The starting design was a nanobody that lay against a largely helical face of its target, a ribosomal protein eL8/eL30/eS12/Gadd45 domain-containing protein, using both its CDR loops and its framework. Every structure and change in binding described here was predicted by computation, and none was measured.

Target sequence: MNNKDKALNLLGLAQRAGKLVTGQGPVLESIRSKRGYYVILAKDASPRSIKQFTDKCHSYEIALNLDYTSEEISRAIGKNRKSCSLTDRGFAKSFASLHR

Starting nanobody: EVQLVESGGGLVQPGGSLRLSCAASGRTSSNYIDGWFRQAPGQEREFVALIYDDGSFIDYSDSAKGRFTISRDNAKNTVYLQMNSLKPEDTGVYFCAAMDISGSGGLYWGQGTQVTVSS

Residues are numbered sequentially along each chain, without an antibody numbering scheme. Along the target's N-terminal stretch, Ile33 of CDR1 rested on Asn9, while Tyr52 of CDR2 lay against Met1 and Lys6 and hydrogen-bonded to the Lys6 backbone. The nanobody's Ser56 also hydrogen-bonded to Lys6. From CDR3, Met99 covered the target's Asn9, Gly12 and Leu13, Ile101 met Met1 and Asn9, and Leu107 leaned on Arg16.

Toward the target's C-terminus, Ser94 received Phe57 and a hydrogen bond from Asp59, both in CDR2. In the framework, Phe37 packed against the target's Ala17 and Phe91, Phe47 against Gly90 and Phe91, and the Arg45 backbone hydrogen-bonded to Lys19. The target's Lys93 formed a salt bridge with Asp62 but also lay near the like charge of Lys65. Each trial was made on, and compared with, the best design to that point, called the parent.

The first trial, Tyr52Pro, was predicted to impair binding. The tyrosine had supplied both packing and a hydrogen bond at the target's Lys6, and the variant could not be placed on the target with confidence. Proline has neither the reach nor the hydroxyl for that role, and it may also have constrained CDR2.

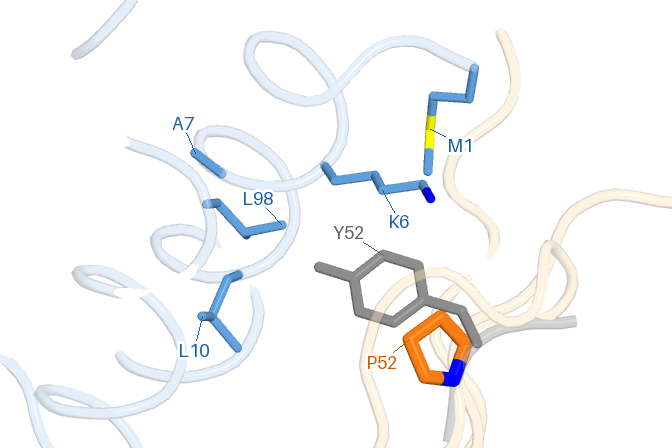
Tyr52Pro, laid onto the parent's pose near target Met1, Lys6 and Leu10, with the old side chain in gray, the new one in orange and target residues in blue. Here and below, any dashes link polar atoms that lie close in one sampled model; the text counts only contacts that most of the models share.

Tyr52Asp also gave a predicted loss. A carboxylate might be expected to suit the target's Lys6, but no reliable pose emerged to show such a pairing. In this parent, the charge apparently did not make up for removing the ring that lay against Met1 and Lys6.

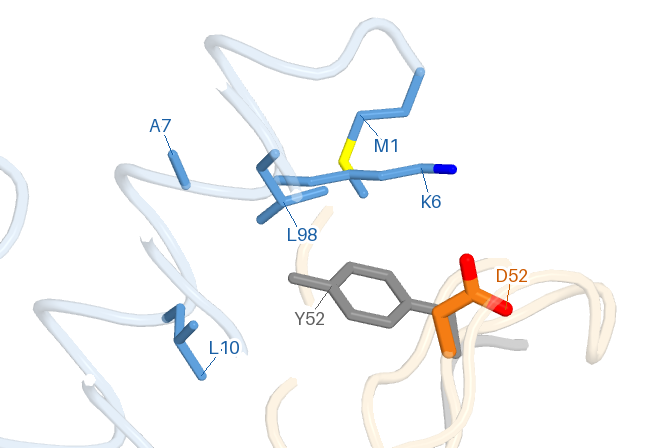
Tyr52Asp, laid onto the parent's pose near target Met1, Lys6 and Leu10.

With Phe57Thr, predicted binding was weaker. The phenylalanine had rested on the target's Ser94, and the position of the variant was uncertain. A short, branched side chain probably could not cover the helix surface as the ring had.

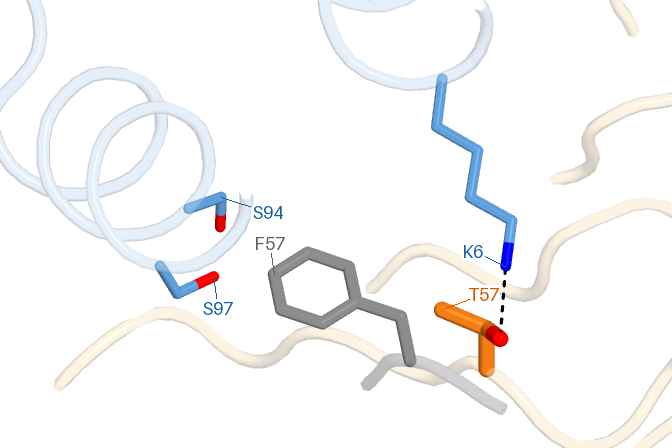
Phe57Thr, with target Lys6, Ser94 and Ser97.

Ser56Ala left predicted binding essentially unchanged. The serine's hydrogen bond to the target's Lys6 disappeared, and alanine made no persistent contact in its place. The bond therefore seemed to be worth little, as is common where water can satisfy the same polar groups.

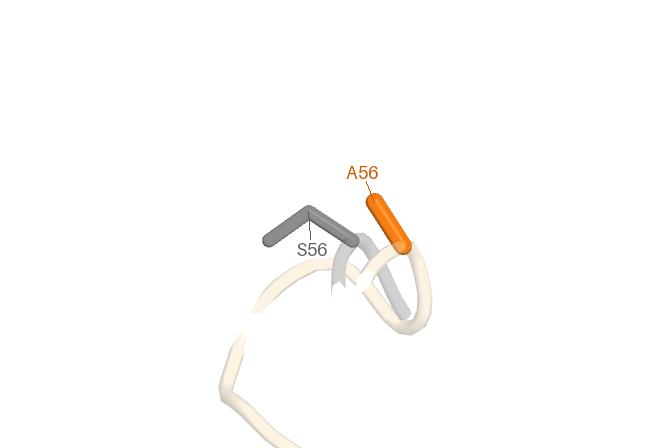
Ser56Ala, with the parent laid onto the new pose and no target residue near enough to be drawn.

Ser56Ile produced a predicted gain. Like alanine, isoleucine gave up the hydrogen bond and had no lasting contact with the target, but this time the nanobody's Asp54 formed a salt bridge with Lys6. The benefit may thus have been indirect, with the branched side chain favoring a different arrangement of CDR2. This variant became the parent.

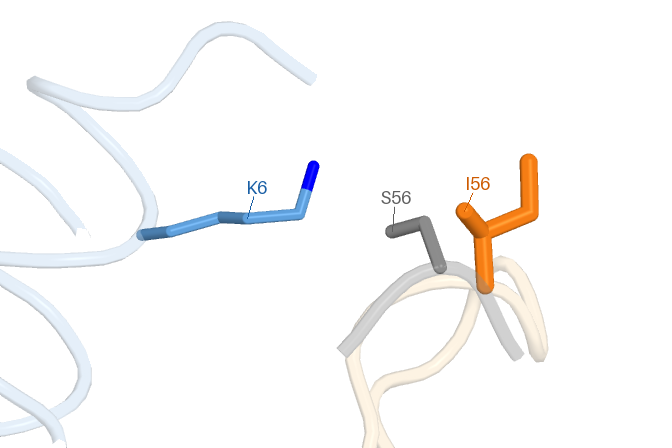
Ser56Ile, with target Lys6.

Met99Gly was predicted to destabilize the complex severely. Methionine had stretched across Asn9, Gly12 and Leu13 of the target, and without it no dependable pose was found. A glycine in a helix, such as Gly12, leaves a shallow hollow that a partner's side chain can fill. The substitution presumably left that space empty and loosened CDR3 as well.

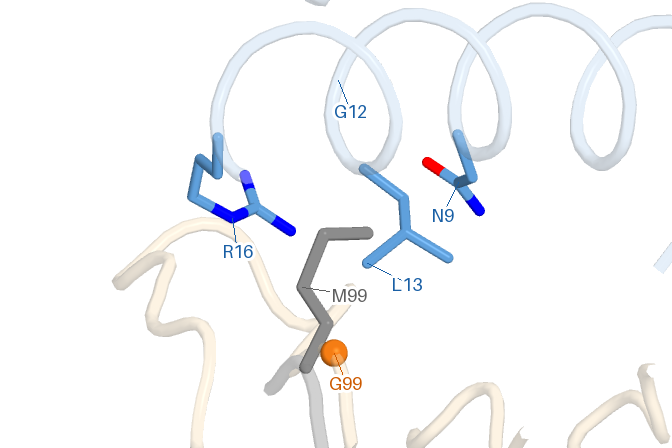
Met99Gly, with target Asn9, Gly12, Leu13 and Arg16.

The combination Ile33Phe/Tyr52Asp/Asp59Asn/Met99Tyr brought a large predicted gain. In the parent, Ile33 only grazed the target's Asn9 and Leu13, whereas Phe33 packed against Met1, Lys6 and Asn9. Asp52 replaced the tyrosine's packing and backbone hydrogen bond with a salt bridge to Lys6, and the bridge from Asp54 was lost. Asn59 stayed against the target's Ser94 without the former hydrogen bond, and Tyr99 covered the same residues as methionine had. The nanobody's Leu107 also gained contact with Ala17.

Tyr52Asp had been unfavorable alone in the starting design, so its surroundings evidently mattered. One plausible reading is that Phe33 took over the aromatic packing near Lys6, freeing position 52 to supply a charge. The gain could not be assigned to any one substitution, and all four passed into the new parent.

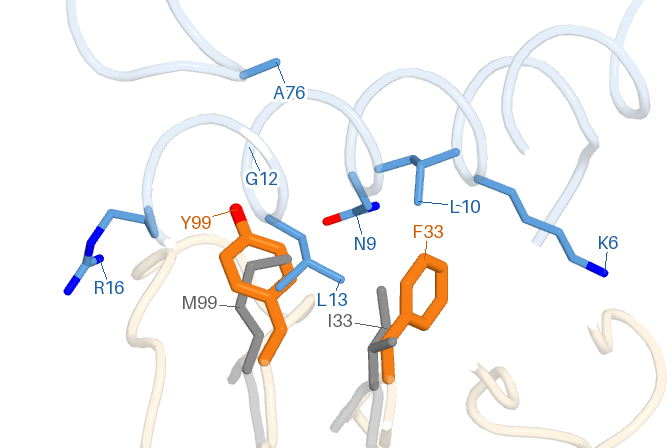
Met99Tyr and Ile33Phe, with target residues including Lys6, Asn9, Gly12 and Leu13.

Predicted binding was much weaker with Ile56Tyr/Phe57Trp/Gly106Pro/Leu107Tyr. In the parent, Phe57 fitted against the target's Lys6, Ser94 and Leu98, and Leu107 against Leu13, Arg16 and Ala17. Ile56 and Gly106 merely brushed Lys6 and Arg16, respectively. The variant had no trustworthy pose. Larger rings may have crowded the two occupied sites, or proline may have distorted CDR3, but these effects could not be separated.

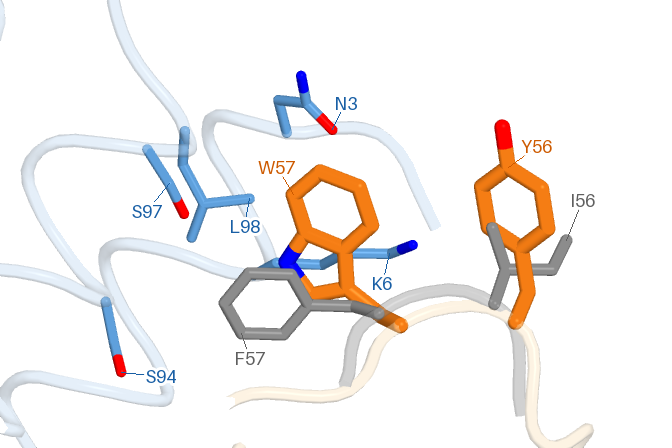
Phe57Trp and Ile56Tyr, laid onto the parent's pose near target Lys6, Ser94, Ser97 and Leu98.

Phe33Tyr/Asp53Ser/Gly105Val/Leu107Ile was likewise predicted to impair binding greatly, and its placement remained unresolved. It added a hydroxyl to the ring lying on the target's Met1, Lys6 and Asn9, and changed the branching of the side chain on Leu13, Arg16 and Ala17. It also put valine where the Gly105 backbone had hydrogen-bonded to Arg16, possibly restricting the conformation that bond required. Asp53 had no regular target contact to lose. Any of the four could have contributed.

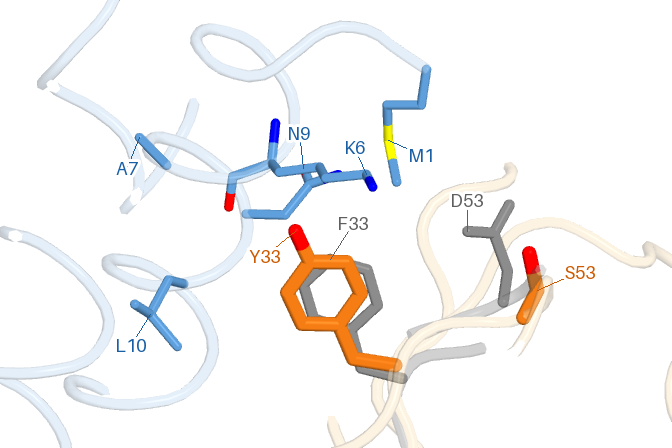
Phe33Tyr and Asp53Ser, with target residues including Met1, Lys6 and Asn9.

Phe57Ile alone caused a large predicted loss. Isoleucine kept the contact with the target's Leu98 but no longer reached Lys6 or Ser94. Elsewhere, Phe33 left Met1, Leu107 left Ala17, and the Gly105 backbone lost its bond to Arg16. Asp53 and Asp54 gained salt bridges to Lys6, and the Ile101 backbone gained a hydrogen bond to Asn9, but these did not compensate. The flat ring seemed to help seat the whole nanobody in a way that a branched aliphatic group could not.

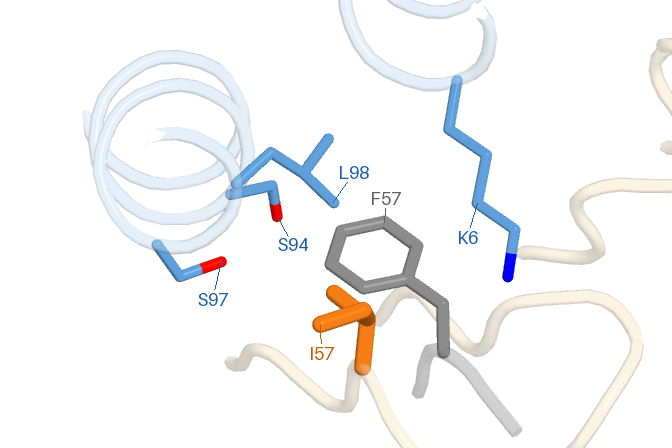
Phe57Ile, with target Lys6, Ser94, Ser97 and Leu98.

Asp53Leu was predicted to destabilize the complex markedly. Neither side chain made a steady contact with the target, and the only contact lost was that of Phe33 with Met1. This hardly explains the size of the effect. The aspartate may have supported the shape of CDR2 or added to its attraction for a lysine-bearing surface.

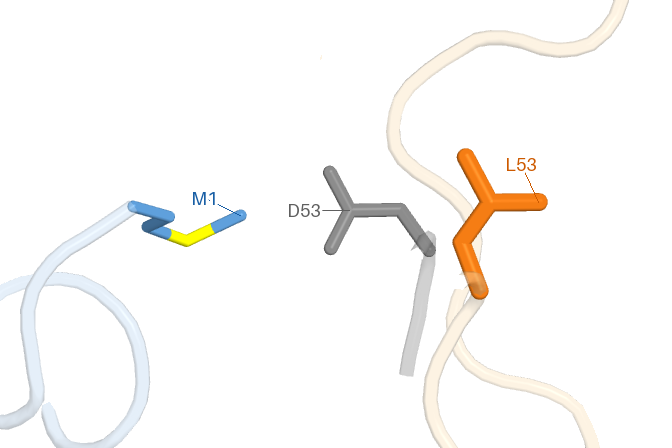
Asp53Leu, with target Met1.

A large predicted loss followed Phe33Ile/Phe57Tyr/Asn59Trp/Leu107Ile, for which no pose could be assigned with confidence. The set removed the ring from the target's Met1, Lys6 and Asn9, enlarged both side chains resting on Ser94, and reshaped the one beside Arg16. Too little bulk in one place and too much in another was a possible cause.

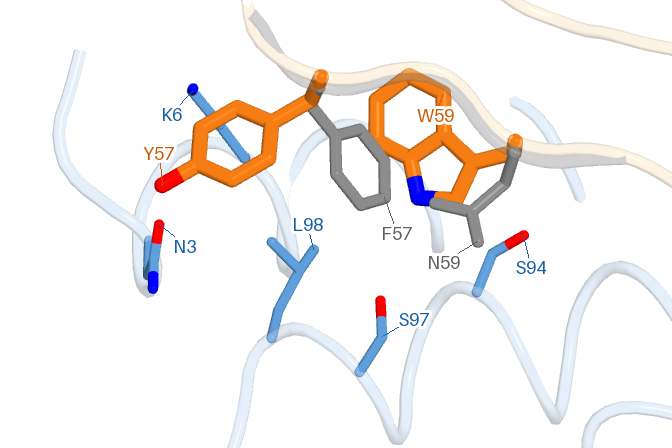
Phe57Tyr and Asn59Trp, laid onto the parent's pose near target Lys6, Ser94, Ser97 and Leu98.

With Leu50Ile/Asp52Gln/Tyr99Pro/Ile101Asp, predicted binding was far weaker. The nanobody shifted on the target. Gln52 lacked the salt bridge to Lys6 and only skimmed Ser94, Pro99 kept Asn9 but uncovered Gly12 and Leu13, and Asp101 gave up Asn9 and scarcely reached Met1. Ile50 packed against Leu13 and Phe91, where leucine had made only glancing contact with Leu10 and Leu13. Phe33 traded Met1 for Leu10, and the framework lost both the Phe37 contact with Phe91 and the Arg45 bond to Lys19. The new packing apparently counted for less than the arrangement it displaced.

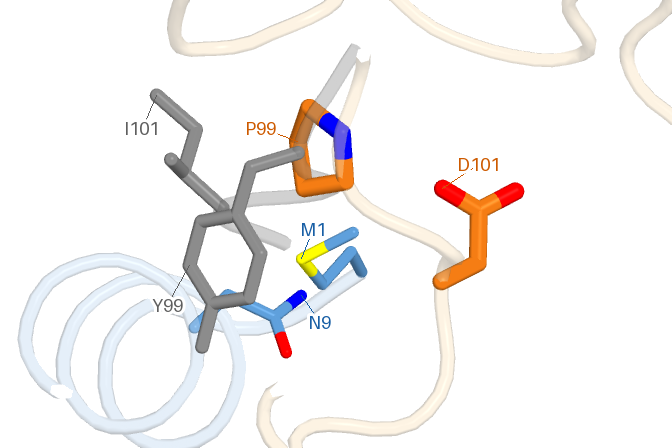
Tyr99Pro and Ile101Asp, with the parent laid onto the new pose near target Met1 and Asn9.

Asp53Phe/Ile56Tyr/Gly106Trp/Leu107Ser was predicted to impair binding severely. It placed aromatic rings at three positions that had little or no contact with the target, while replacing the leucine on Leu13, Arg16 and Ala17 with a small polar residue. The variant's pose was too uncertain to interpret, although losing that nonpolar cover was a plausible part of the cost.

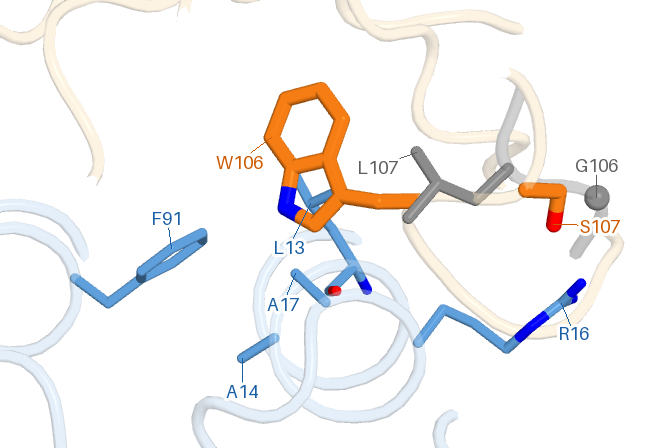
Leu107Ser and Gly106Trp, laid onto the parent's pose near target Leu13, Arg16, Ala17 and Phe91.

Phe57Tyr, made on its own, gave a large predicted loss. The tyrosine hydrogen-bonded to the target's Ser97 and to the backbone of Ser94, and it still lay on Leu98, but the packing against Lys6 and Ser94 was gone. Phe33 exchanged Met1 for Leu10, and the framework's Trp109 met Ala17. Accommodating the hydroxyl may have pulled the ring from its seat, and new hydrogen bonds must also repay the cost of shedding water.

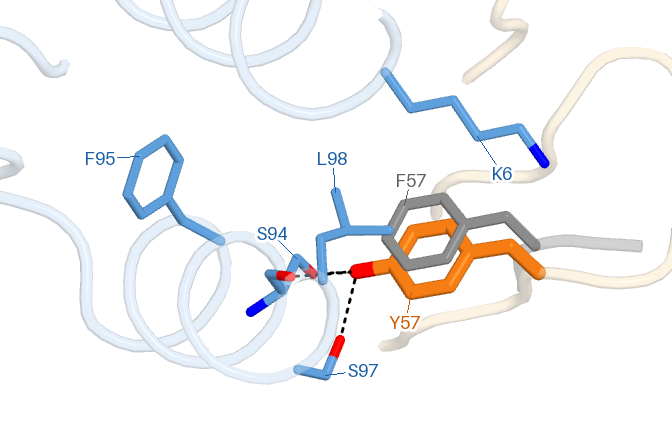
Phe57Tyr, with target residues including Lys6, Ser94, Ser97 and Leu98.

Gly106Asp was predicted to stabilize the complex. Like the glycine, the aspartate only brushed the target's Arg16, and no salt bridge formed, although Trp109 came to rest on Ala17. A negative charge near the arginine, or a less flexible CDR3, could have helped, but the contacts did not settle the reason. The substitution was carried forward into the parent.

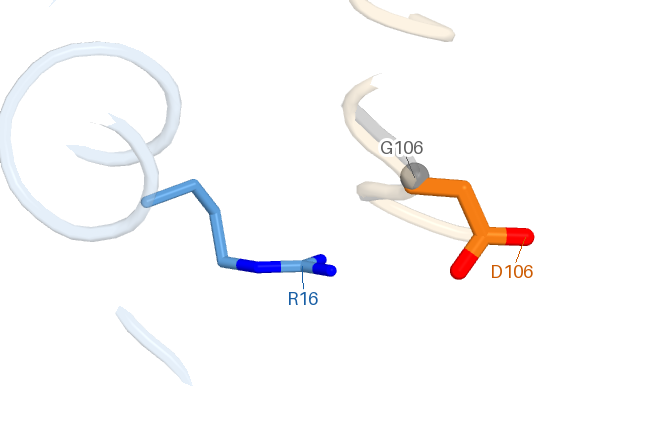
Gly106Asp, with target Arg16.

Phe33Ile/Tyr99Ala/Ile101Leu/Gly105Ser made predicted binding much weaker and left the pose in doubt. Phe33, Tyr99 and Ile101 had all converged on the target's Asn9, and the Gly105 backbone had held Arg16. Shrinking both rings probably stripped much of the cover from this helix. That agreed with the earlier result of Met99Gly, although the individual effects were not isolated here.

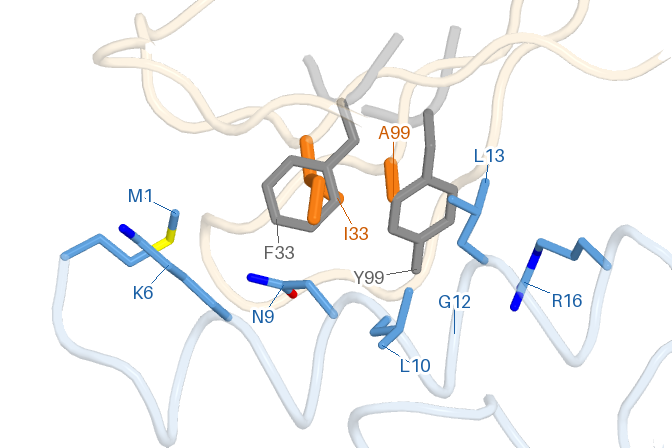
Phe33Ile and Tyr99Ala, with target residues including Met1, Lys6, Asn9, Gly12 and Leu13.

For Asp52Trp, the outcome was a large predicted loss. Tryptophan replaced the salt bridge with packing against the target's Lys6, Leu10 and Leu98, and Asp53 and Asp54 paired with Lys6 instead. However, Phe33 lost its contact with Lys6, and Phe57 lost its contact with Ser94. An aromatic residue had suited position 52 in the starting design, but with Phe33 present, the larger indole seemed to compete with its neighbors for space.

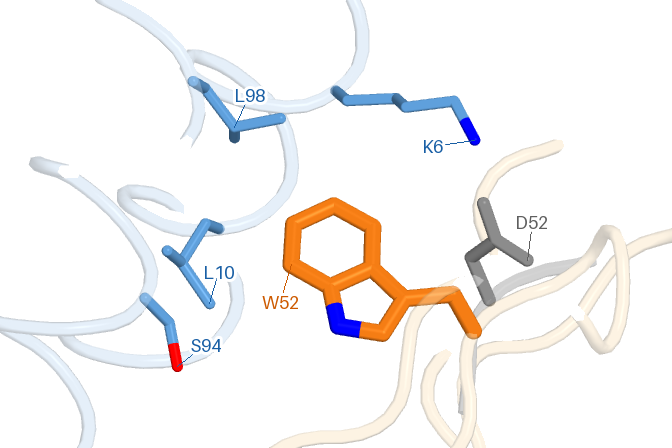
Asp52Trp, with target Lys6, Leu10, Ser94 and Leu98.

Ile101Asn was predicted to destabilize the complex strongly. Asparagine remained against the target's Asn9 but let go of Met1. Phe33 also lost Met1, and Trp109 lost Ala17. The nonpolar isoleucine had probably formed a small hydrophobic cluster with Phe33 and the target's methionine, which an amide could not maintain.

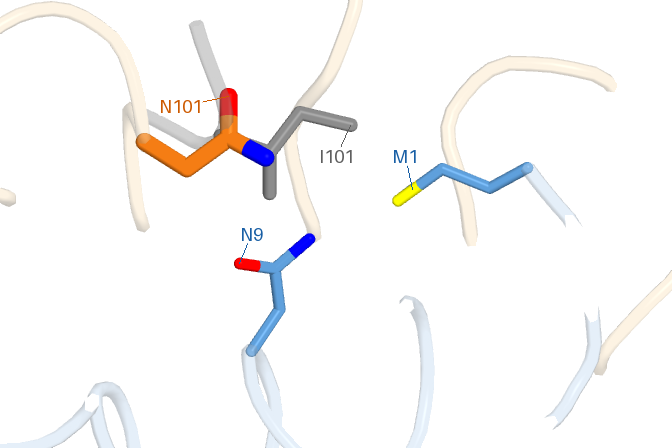
Ile101Asn, with target Met1 and Asn9.

The best design overall was the parent established by Gly106Asp, carrying Ile33Phe/Tyr52Asp/Ser56Ile/Asp59Asn/Met99Tyr/Gly106Asp. Its predicted binding was much stronger than that of the starting nanobody, and its interface was modelled with confidence.

Final nanobody: EVQLVESGGGLVQPGGSLRLSCAASGRTSSNYFDGWFRQAPGQEREFVALIDDDGIFINYSDSAKGRFTISRDNAKNTVYLQMNSLKPEDTGVYFCAAYDISGSGDLYWGQGTQVTVSS

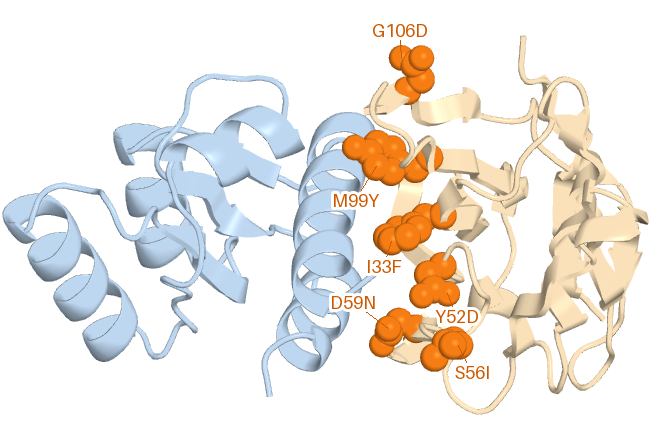
The final complex, with the target in pale blue, the nanobody in pale orange and the side chains that differ from the start as orange spheres.

The predictions favored a binder that covered the target's N-terminal stretch with well-fitted, largely nonpolar side chains: Phe33 over Met1, Lys6 and Asn9, a sizeable residue such as Tyr99 over Gly12 and Leu13, and Ile101 against Met1. Leu107 and the Gly105 backbone continued this surface to Arg16 and Ala17, though neither was varied alone. On the helix bearing Ser94 and Leu98, phenylalanine at position 57 was preferred to threonine, isoleucine and tyrosine. The framework contacts of Phe37, Arg45, Phe47 and Asp62 persisted in the final design but were not tested by substitution.

Around this core, the predictions favored acidic residues near the target's Lys6 and Arg16, with Asp53 retained, Asp106 added, and Asp52 accepted in the company of Phe33 and the substitutions made with it. Isoleucine was preferred at position 56 despite little direct contact. They disfavored emptying position 99, making position 101 polar, crowding position 52, and gaining hydrogen bonds or salt bridges at the expense of established packing.